Biochemist: The target is subunit IIB of a PTS sugar transporter from an unclassified Spiroplasma: MERKILLACSAGMSTSMVVNKMEKLAQQRNEKCEILALPASDAMDRLNEGWEIILLGPQVRFLETQFKQAAQKQGLDLPIAIIPFQDYAVADADKIFKLVEKTLVNFKK

The starting antibody Fv has heavy (HC) and light (LC) chains, each numbered sequentially: VH: QVQLVESGGGVVQPGGSLRLSCAASGFTFSTSDMHWVRQVPGKGLEWVAIITGEDDDTYYADSVQGRFTISRDNSKKTLFLRMNSLRAEDTAVYYCAKELKSWPAMGYWGQGTLVTVSS VL: DIQMTQSPSTLSASVGDRVTITCRASQGISNFLAWYQQKPGKAPKLLIYKASTLQSGVPSRFSGSGSGTEFTLTITSLQPEDFATYYCQQLLLDFTFGQGTKVEIK

Here is the predicted structure of the unmutated complex.
């Protein structure tokens, strides 16, 4: 199943590593995945591009309410989740994809 | 006004355990991100741990990972640090700190509690 | 680990001087930087966050600048009460502090 994920973050090496490891894991699983990582301000301007989920890096976790409000203002039903500190720090792609799946399941309820 | 008051410091032998408390008032505790920071007397500041508001995500400095546990009780508005397997290098003043609402900077600090680990 | 290096470790200055303290990060941290002041026997006090935003109640003689890897704290007219140790802290992930800069009044 194709995943289309927007990762809102701050600039830094950890974000590149997260994206790279998620893309590699999806490829190893023979799954299509589109991941775009942007600074949080840029991500806020691009919510209406067909994203399946928005992930927030832990350093921008305080923006969750603003992202929810921006999505609601545009009429978007857009799941949002914050990546835990440990999973982000070590770029644990498996746990991050599990977060995506859990968030998508909970959102449909 | 935000107030943070640490307690539970004292003298303990190497390998021992201690639990610090931080009583909080003047803000919505359950939604606030909280930290422990320590300072060896006469030395610089060292970040120890964070616990996030609402979802209680935790993260630790490498120097304490696996030995220290940050936790909180929202009903008592109290932050905790459980310290196990204490070492001489854990001797420090321990501060609790509250993040600002809109940025991860530590805007409010307690006065600290001293932990001395000596044989 | 993001290492934070402050310079100088100690500086001596006179009342009225312009003082500049530098903080360098081992990798880019954007504007996720704070400055703190600490006086002997007291808890740290937040001065500046977002690299350049002054915390409420902090005198306007304090200012911060920089982004990425190089940051400065400036005191434009040093006062007797500014005699303290100053710390930078990165706020990107593991919240590491610089080693501190002690400002001594001549």
């Amino acid at each position: 199943m194709e995943r289309k994920i927007l990762l809102a973050c701050s600039a830094g090496m950890s974000t590149s590593m997260v994206v790279n490891k998620m893309e590699k894991l999806a490829q190893q699983r023979n799954e299509k995945c589109e991941i775009l990582a942007l600074p949080a301000s840029d991500a806020m301007d691009r919510l209406n591009e067909g994203w399946e989920i928005i992930l927030l890096g832990p350093q921008v976790r305080f923006l969750e309410t603003q992202f929810k409000q921006a999505a609601q203002k545009q009429g978007l039903d857009l799941p949002i989740a914050i990546i835990p500190f440990q999973d982000y720090a070590v770029a644990d792609a498996d746990k991050i994809f599990k977060l995506v799946e859990k968030t998508l399941v909970n959102f449909k309820k | 006004q935000v107030q943070l008051v640490e307690s539970g410091g004292g003298v303990v032998q190497p390998g021992g355990s201690l639990r610090l408390s931080c009583a909080a008032s003047g803000f919505t505790f359950s939604t606030s991100d909280m930290h422990w920071v320590r300072q060896v007397p006469g030395k610089g500041l060292e970040w120890v741990a964070i616990i996030t508001g609402e979802d209680d995500d935790t993260y630790y400095a490498d120097s304490v990972q696996g030995r220290f546990t940050i936790s909180r009780d929202n009903s008592k508005k109290t932050l905790f640090l459980r310290m196990n397997s204490l070492r001489a290098e854990d001797t420090a003043v321990y501060y609790c700190a509250k993040e600002l609402k809109s940025w991860p900077a530590m805007g409010y600090w307690g006065q600290g509690t001293l932990v001395t680990v000596s044989s | 680990d993001i290492q934070m290096t402050q310079s100088p470790s100690t500086l001596s200055a006179s009342v009225g001087d312009r003082v500049t303290i530098t903080c360098r990060a081992s990798q880019g941290i954007s504007n996720f930087l704070a400055w703190y002041q600490q006086k002997p026997g007291k808890a740290p006090k937040l001065l500046i966050y977002k690299a350049s935003t002054l915390q409420s109640g902090v005198p306007s003689r304090f200012s911060g600048s920089g982004s990425g890897t190089e940051f400065t704290l400036t005191i434009t007219s040093l006062q007797p009460e500014d005699f303290a140790t100053y710390y930078c802290q990165q706020l990107l992930l593991d919240f590491t502090f610089g080693q501190g800069t002690k400002v001594e009044i001549k």

Where is the site?

Structural biologist: It spans target loop residues S10–G12, P58–V60 and P84, strand residue I82, and helical residues S14, R61, F62, E64, F85, Q86, Y88 and A89. Every structure and outcome here is computed, and none comes from an assay. The starting Fv has no reliable placement on the target.

Biochemist: What is the net effect of LC F32Y, L92D and L93D together?

Structural biologist: A large predicted gain, making this our template, the best design so far. A defined complex appears: LC Y32 rests against target S10, LC D92 hydrogen-bonds to that serine, and LC D93 grazes target F85. Polar groups plausibly suit the serine loop, but no single substitution can take the credit.

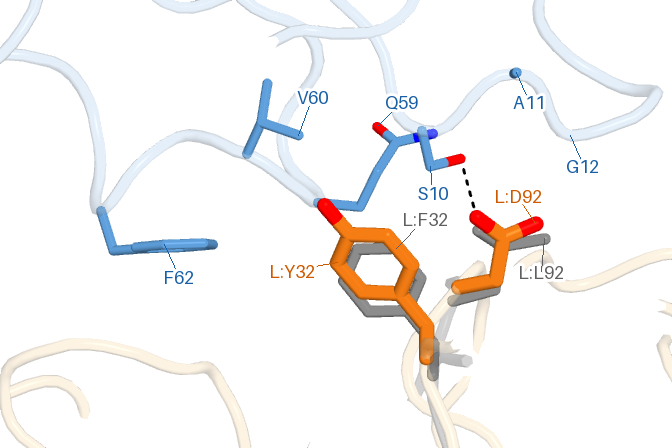
LC F32Y and L92D near target S10 and Q59, with old side chains gray, new ones orange and target residues blue. Dashes in these pictures mark polar contacts in a single prediction; the description keeps to bonds found in a majority of the models.

Biochemist: Describe the change in affinity from LC D92W.

Structural biologist: Predicted affinity falls, so LC D92 stays. Tryptophan trades the hydrogen bond to target S10 for packing, and its backbone bonds to target Q59. LC Y32 leaves S10 for target F62 and the Q59 backbone. In this setting, the new contacts apparently don't repay the lost ones.

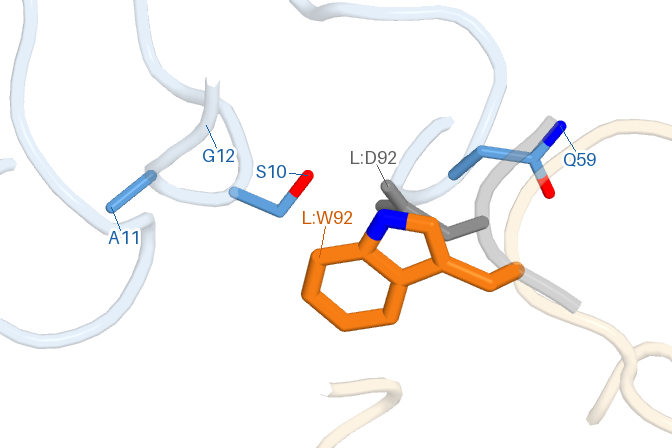
LC D92W beside target S10, A11, G12 and Q59.

Biochemist: Does LC D93L give the target a stronger partner?

Structural biologist: Yes, a stronger one in the predictions, and it becomes the template. Aspartate only brushed target F85, whereas the restored leucine sits against target A89, and LC S30 gains a hydrogen bond to the target S10 backbone. Alanine's methyl group probably prefers a hydrocarbon neighbor to a charge.

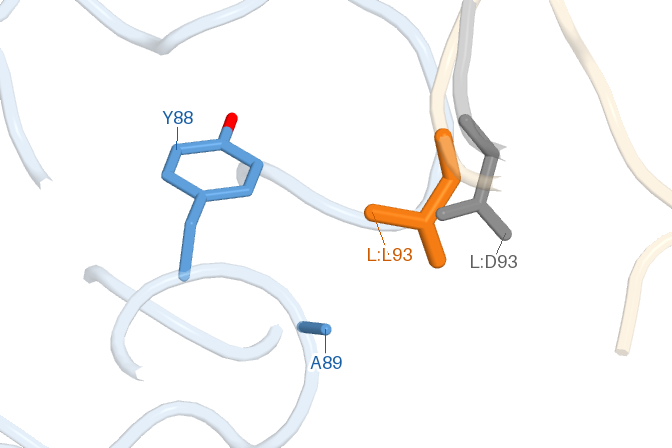
LC D93L beside target Y88 and A89.

Biochemist: True or false: HC I50L strengthens binding.

Structural biologist: False; predicted binding gets weaker, and we keep isoleucine. Both isomers lie against target F85. With leucine, HC T52 reaches target R61 and the LC D92 backbone bonds to target Q59, but HC P104 loses target F62. Moving the side chain's branch point may disturb the surrounding fit.

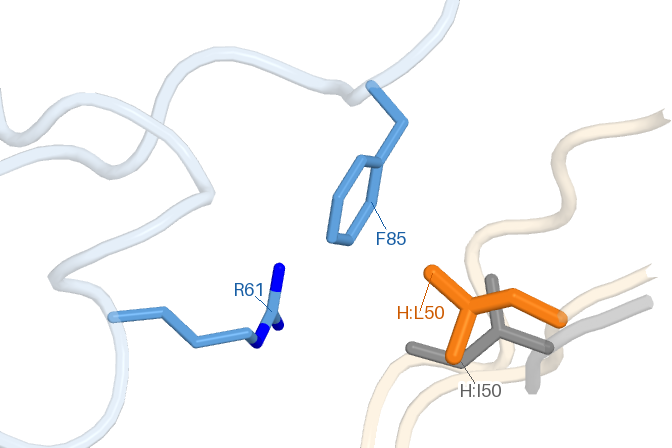
HC I50L with target R61 and F85.

Biochemist: Tell me if LC Y32K compromises binding.

Structural biologist: Yes, modelled binding suffers badly. Tyrosine packed against target S10 and Q59, while lysine merely skims them, V60 and F62. LC L93 picks up target F85, but hydrogen bonds vanish from LC G28, S30 and D92 to target M13, S10 and Q59, respectively. A flexible, charged chain seems a poor replacement for the ring.

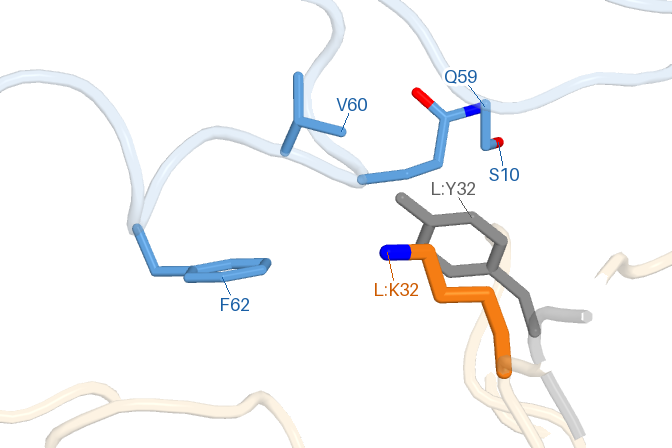
LC Y32K among target S10, Q59, V60 and F62.

Biochemist: Does HC D33R with LC Y32R, L91A and L93M gain or lose affinity?

Structural biologist: It loses much of its predicted affinity, and no dependable pose remains. HC D33 formed a salt bridge with target R61, which arginine would likely repel. The LC substitutions also replace the residues packed against target S10, Q59 and A89, so the blame can't be assigned.

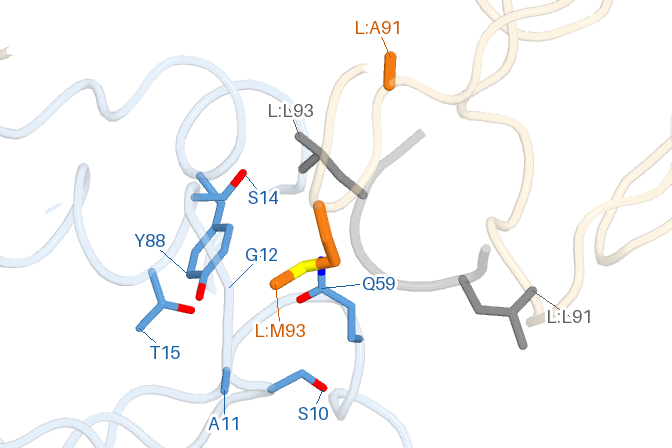
LC L93M and L91A near target S10, Q59 and Y88.

Biochemist: What is the net effect of LC D92L, L93T and D94G?

Structural biologist: A large predicted loss, with no settled complex. Leucine can't make LC D92's side-chain hydrogen bonds to target S10 and Q59, and threonine offers target A89 less hydrocarbon. LC D94 had no consistent contact, though glycine might loosen the loop.

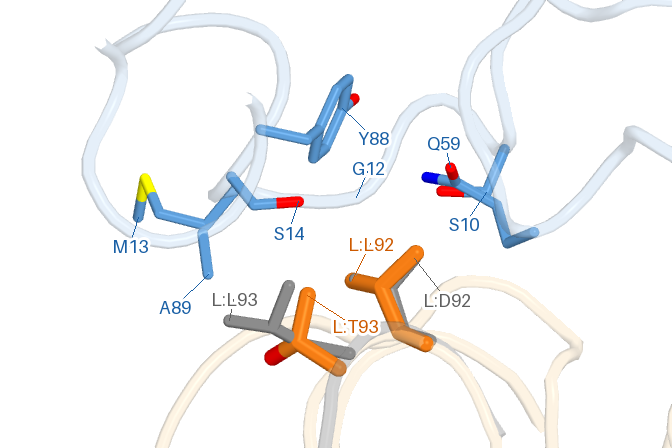
LC D92L and L93T, overlaid on the template's pose, near target S10, Q59 and A89.

Biochemist: How does affinity change with HC D33W, E99K and S102R?

Structural biologist: Predicted affinity falls sharply, and the placement becomes uncertain. HC D33 and E99 both formed salt bridges with target R61, while HC S102 just grazed target F62. Removing both acids and adding two positive charges probably makes the surface inhospitable to that arginine.

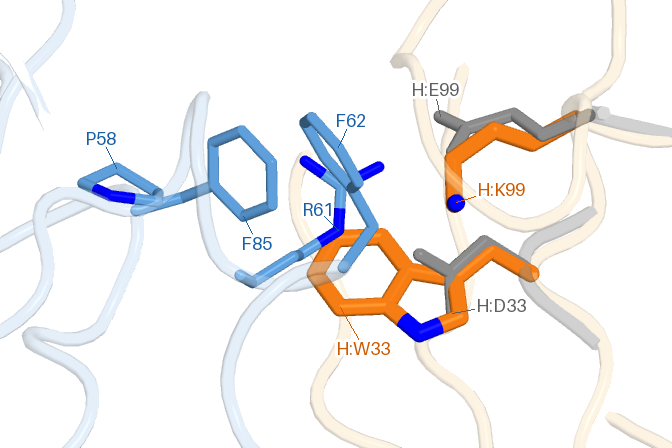
HC D33W and E99K, overlaid on the template's pose, around target R61, F62 and F85.

Biochemist: Does LC Y32V make a stronger partner?

Structural biologist: No, a weaker one by prediction. Tyrosine covered target S10 and Q59, but valine hardly reaches S10 and misses Q59. It looks too short for the gap.

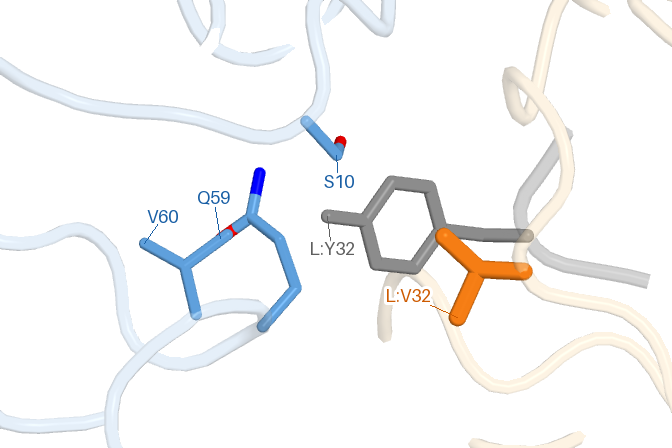
LC Y32V near target S10, Q59 and V60.

Biochemist: True or false: LC Y32L strengthens binding.

Structural biologist: False; computed binding weakens. Leucine keeps the packing against target S10 and Q59, yet the backbone hydrogen bond between LC G28 and target M13 goes. Taken with lysine and valine, this suggests that tyrosine's broad ring helps seat the whole loop.

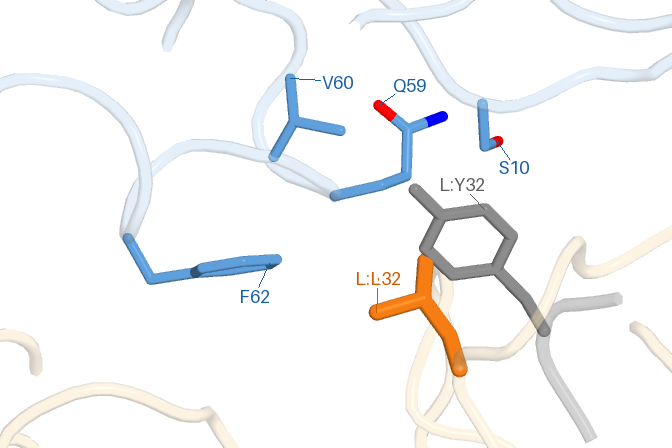
LC Y32L near target S10, Q59, V60 and F62.

Biochemist: Tell me if HC T58Q with LC S30R and Y32H compromises binding.

Structural biologist: Yes, severely in the predictions, leaving no trustworthy pose. LC S30 bonded to the target S10 backbone, where arginine may be too bulky, and histidine is smaller than the tyrosine lying against target S10 and Q59. HC T58 had only glancing contact with target F85. Their separate effects are unknown.

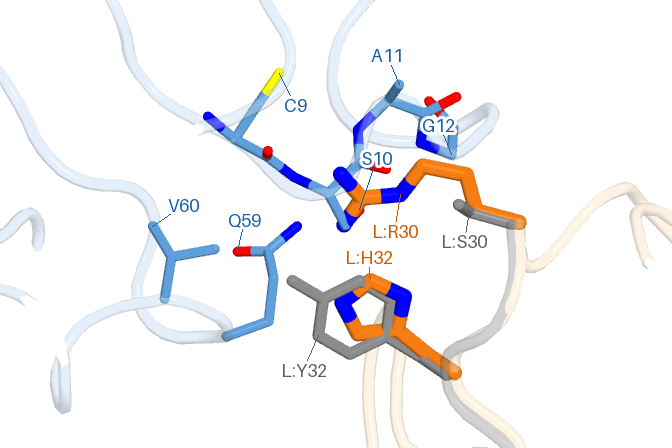
LC S30R and Y32H, overlaid on the template's pose, beside target C9–G12, Q59 and V60.

Biochemist: Does HC D55Y, T58R and S102D with LC D92W gain or lose affinity?

Structural biologist: It gains predicted affinity and becomes the template. HC D55 had no lasting contact, but tyrosine there packs against target E64 and I82 and hydrogen-bonds to E64. HC R58 finds no steady partner, and HC D102, like the serine, only skims target F62.

LC W92 gives up aspartate's side-chain hydrogen bonds to lie across target S10, A11 and Q59, bonding to Q59 through its backbone. LC Y32 adds a bond to the Q59 backbone. Meanwhile, HC W103 slips off target F62, and LC Q27 and G28 release target M13.

Tryptophan alone was unfavorable earlier, when LC 93 was aspartate, so either its context matters or the HC substitutions outweigh its cost. HC Y55 is a plausible contributor, but no step isolates it.

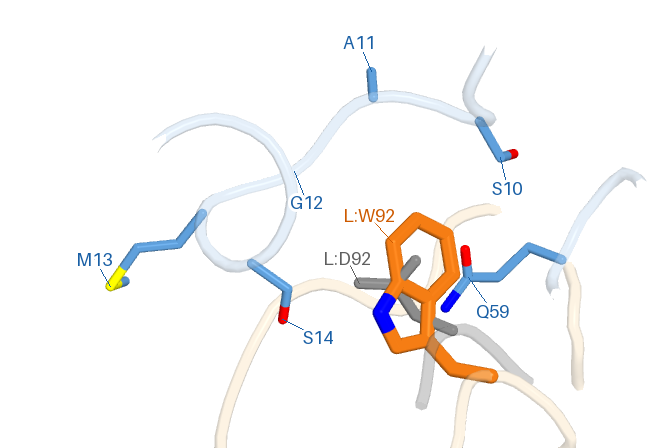
LC D92W along target S10–S14 and Q59.

Biochemist: What is the net effect of HC D33F and W103L with LC W92R?

Structural biologist: A large predicted loss, and the Fv docks differently. HC 33 exchanges its salt bridge with target R61 for packing on target S10 and Q59. LC 92 leaves that region to pair with target E64, and HC 103 goes from brushing target F62 to brushing F85. The new salt bridge apparently can't compensate for the old arrangement.

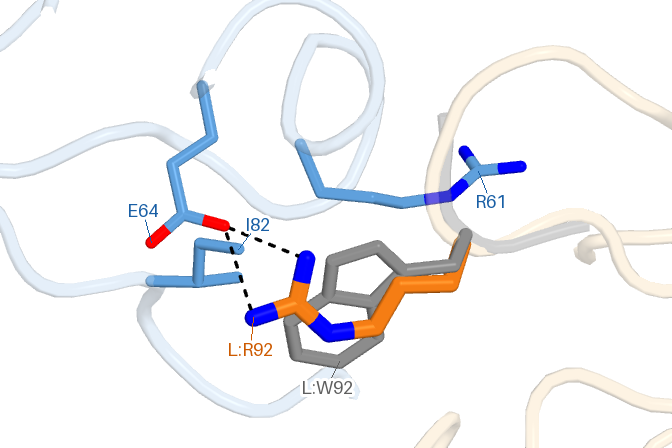
LC W92R near target R61, E64 and I82, with the old binder overlaid on the new pose.

Biochemist: Describe the change from HC D102S with LC Y32F, W92L and L93F.

Structural biologist: Predicted affinity drops steeply, and no clear pose emerges. LC F32 lacks the hydroxyl for bonding to the target Q59 backbone, LC L92 offers target S10 and A11 less surface, and LC F93 may crowd target A89. HC D102 made little contact. Any combination could be responsible.

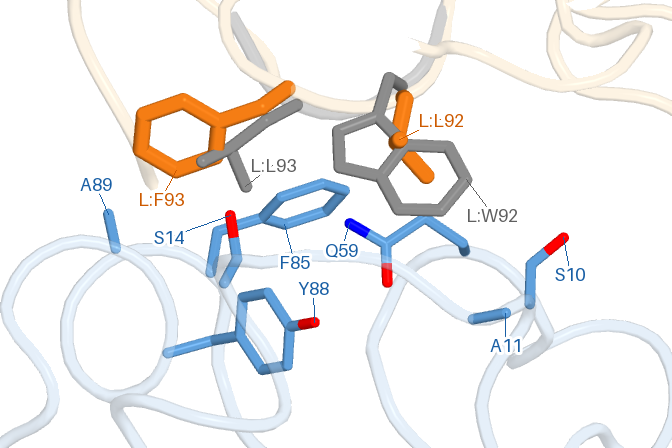
LC W92L and L93F, overlaid on the template's pose, near target S10, Q59, F85 and A89.

Biochemist: Does HC I50L, D57Q and Y59W with LC S30V give a stronger partner?

Structural biologist: No, a much weaker one as modelled. HC D57 packed against target P84 and bonded to the F85 backbone; glutamine bonds to the target I82 backbone instead. HC Y59 covered target F85, Q86 and A89, but tryptophan keeps only F85. HC L50, already unfavorable alone, still meets F85, while HC T52 loses it. LC 30 remains peripheral. The fit around target F85 seems to unravel.

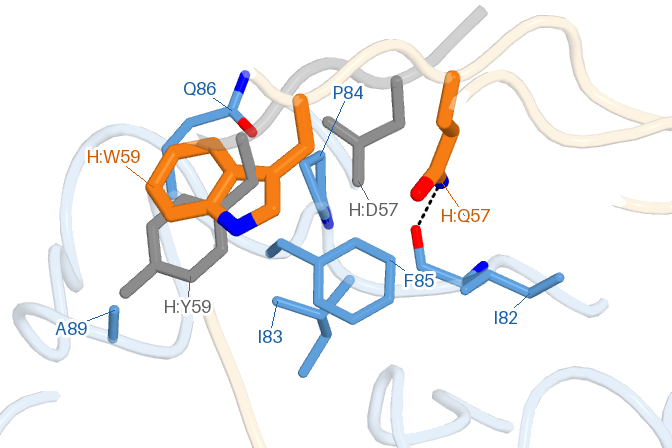
HC Y59W and D57Q beside target I82–Q86 and A89.

Biochemist: Which design is best overall?

Structural biologist: The template from step twelve, with a confidently modelled interface and far better predicted binding than the start. It carries HC D55Y, T58R and S102D with LC F32Y and L92W: VH: QVQLVESGGGVVQPGGSLRLSCAASGFTFSTSDMHWVRQVPGKGLEWVAIITGEYDDRYYADSVQGRFTISRDNSKKTLFLRMNSLRAEDTAVYYCAKELKDWPAMGYWGQGTLVTVSS VL: DIQMTQSPSTLSASVGDRVTITCRASQGISNYLAWYQQKPGKAPKLLIYKASTLQSGVPSRFSGSGSGTEFTLTITSLQPEDFATYYCQQLWLDFTFGQGTKVEIK

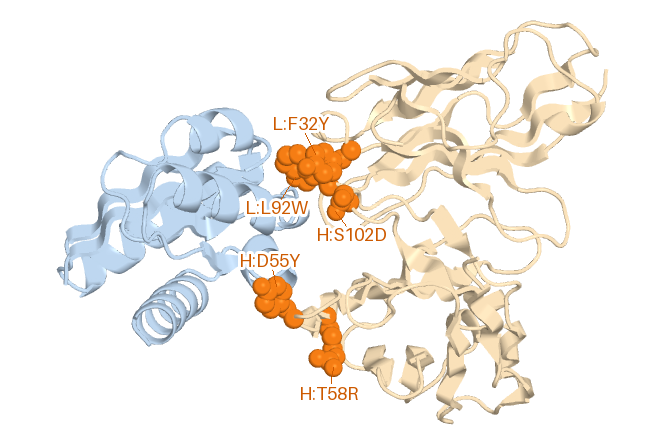
The whole final complex, with the target pale blue, the binder pale orange and side chains that differ from the start as orange spheres.

Biochemist: What does this target want from a binder?

Structural biologist: The predictions favor acids at HC 33 and 99 for target R61, and a close-fitting surround for target F85 from HC I50, T52, D57 and Y59 and LC F95. They favor tyrosine at LC 32 against target S10 and Q59, and leucine at LC 93 against target A89. LC 92 takes aspartate or tryptophan, depending on the accompanying substitutions.

HC P104 covers target F62, and HC Y55 extends the interface to target E64 and I82, although HC E54 remains near the like-charged E64. The predictions argue against lysine or smaller aliphatic residues at LC 32 and leucine at HC 50. Removing the acids facing target R61 also looks unwise, though that evidence comes only from combined substitutions.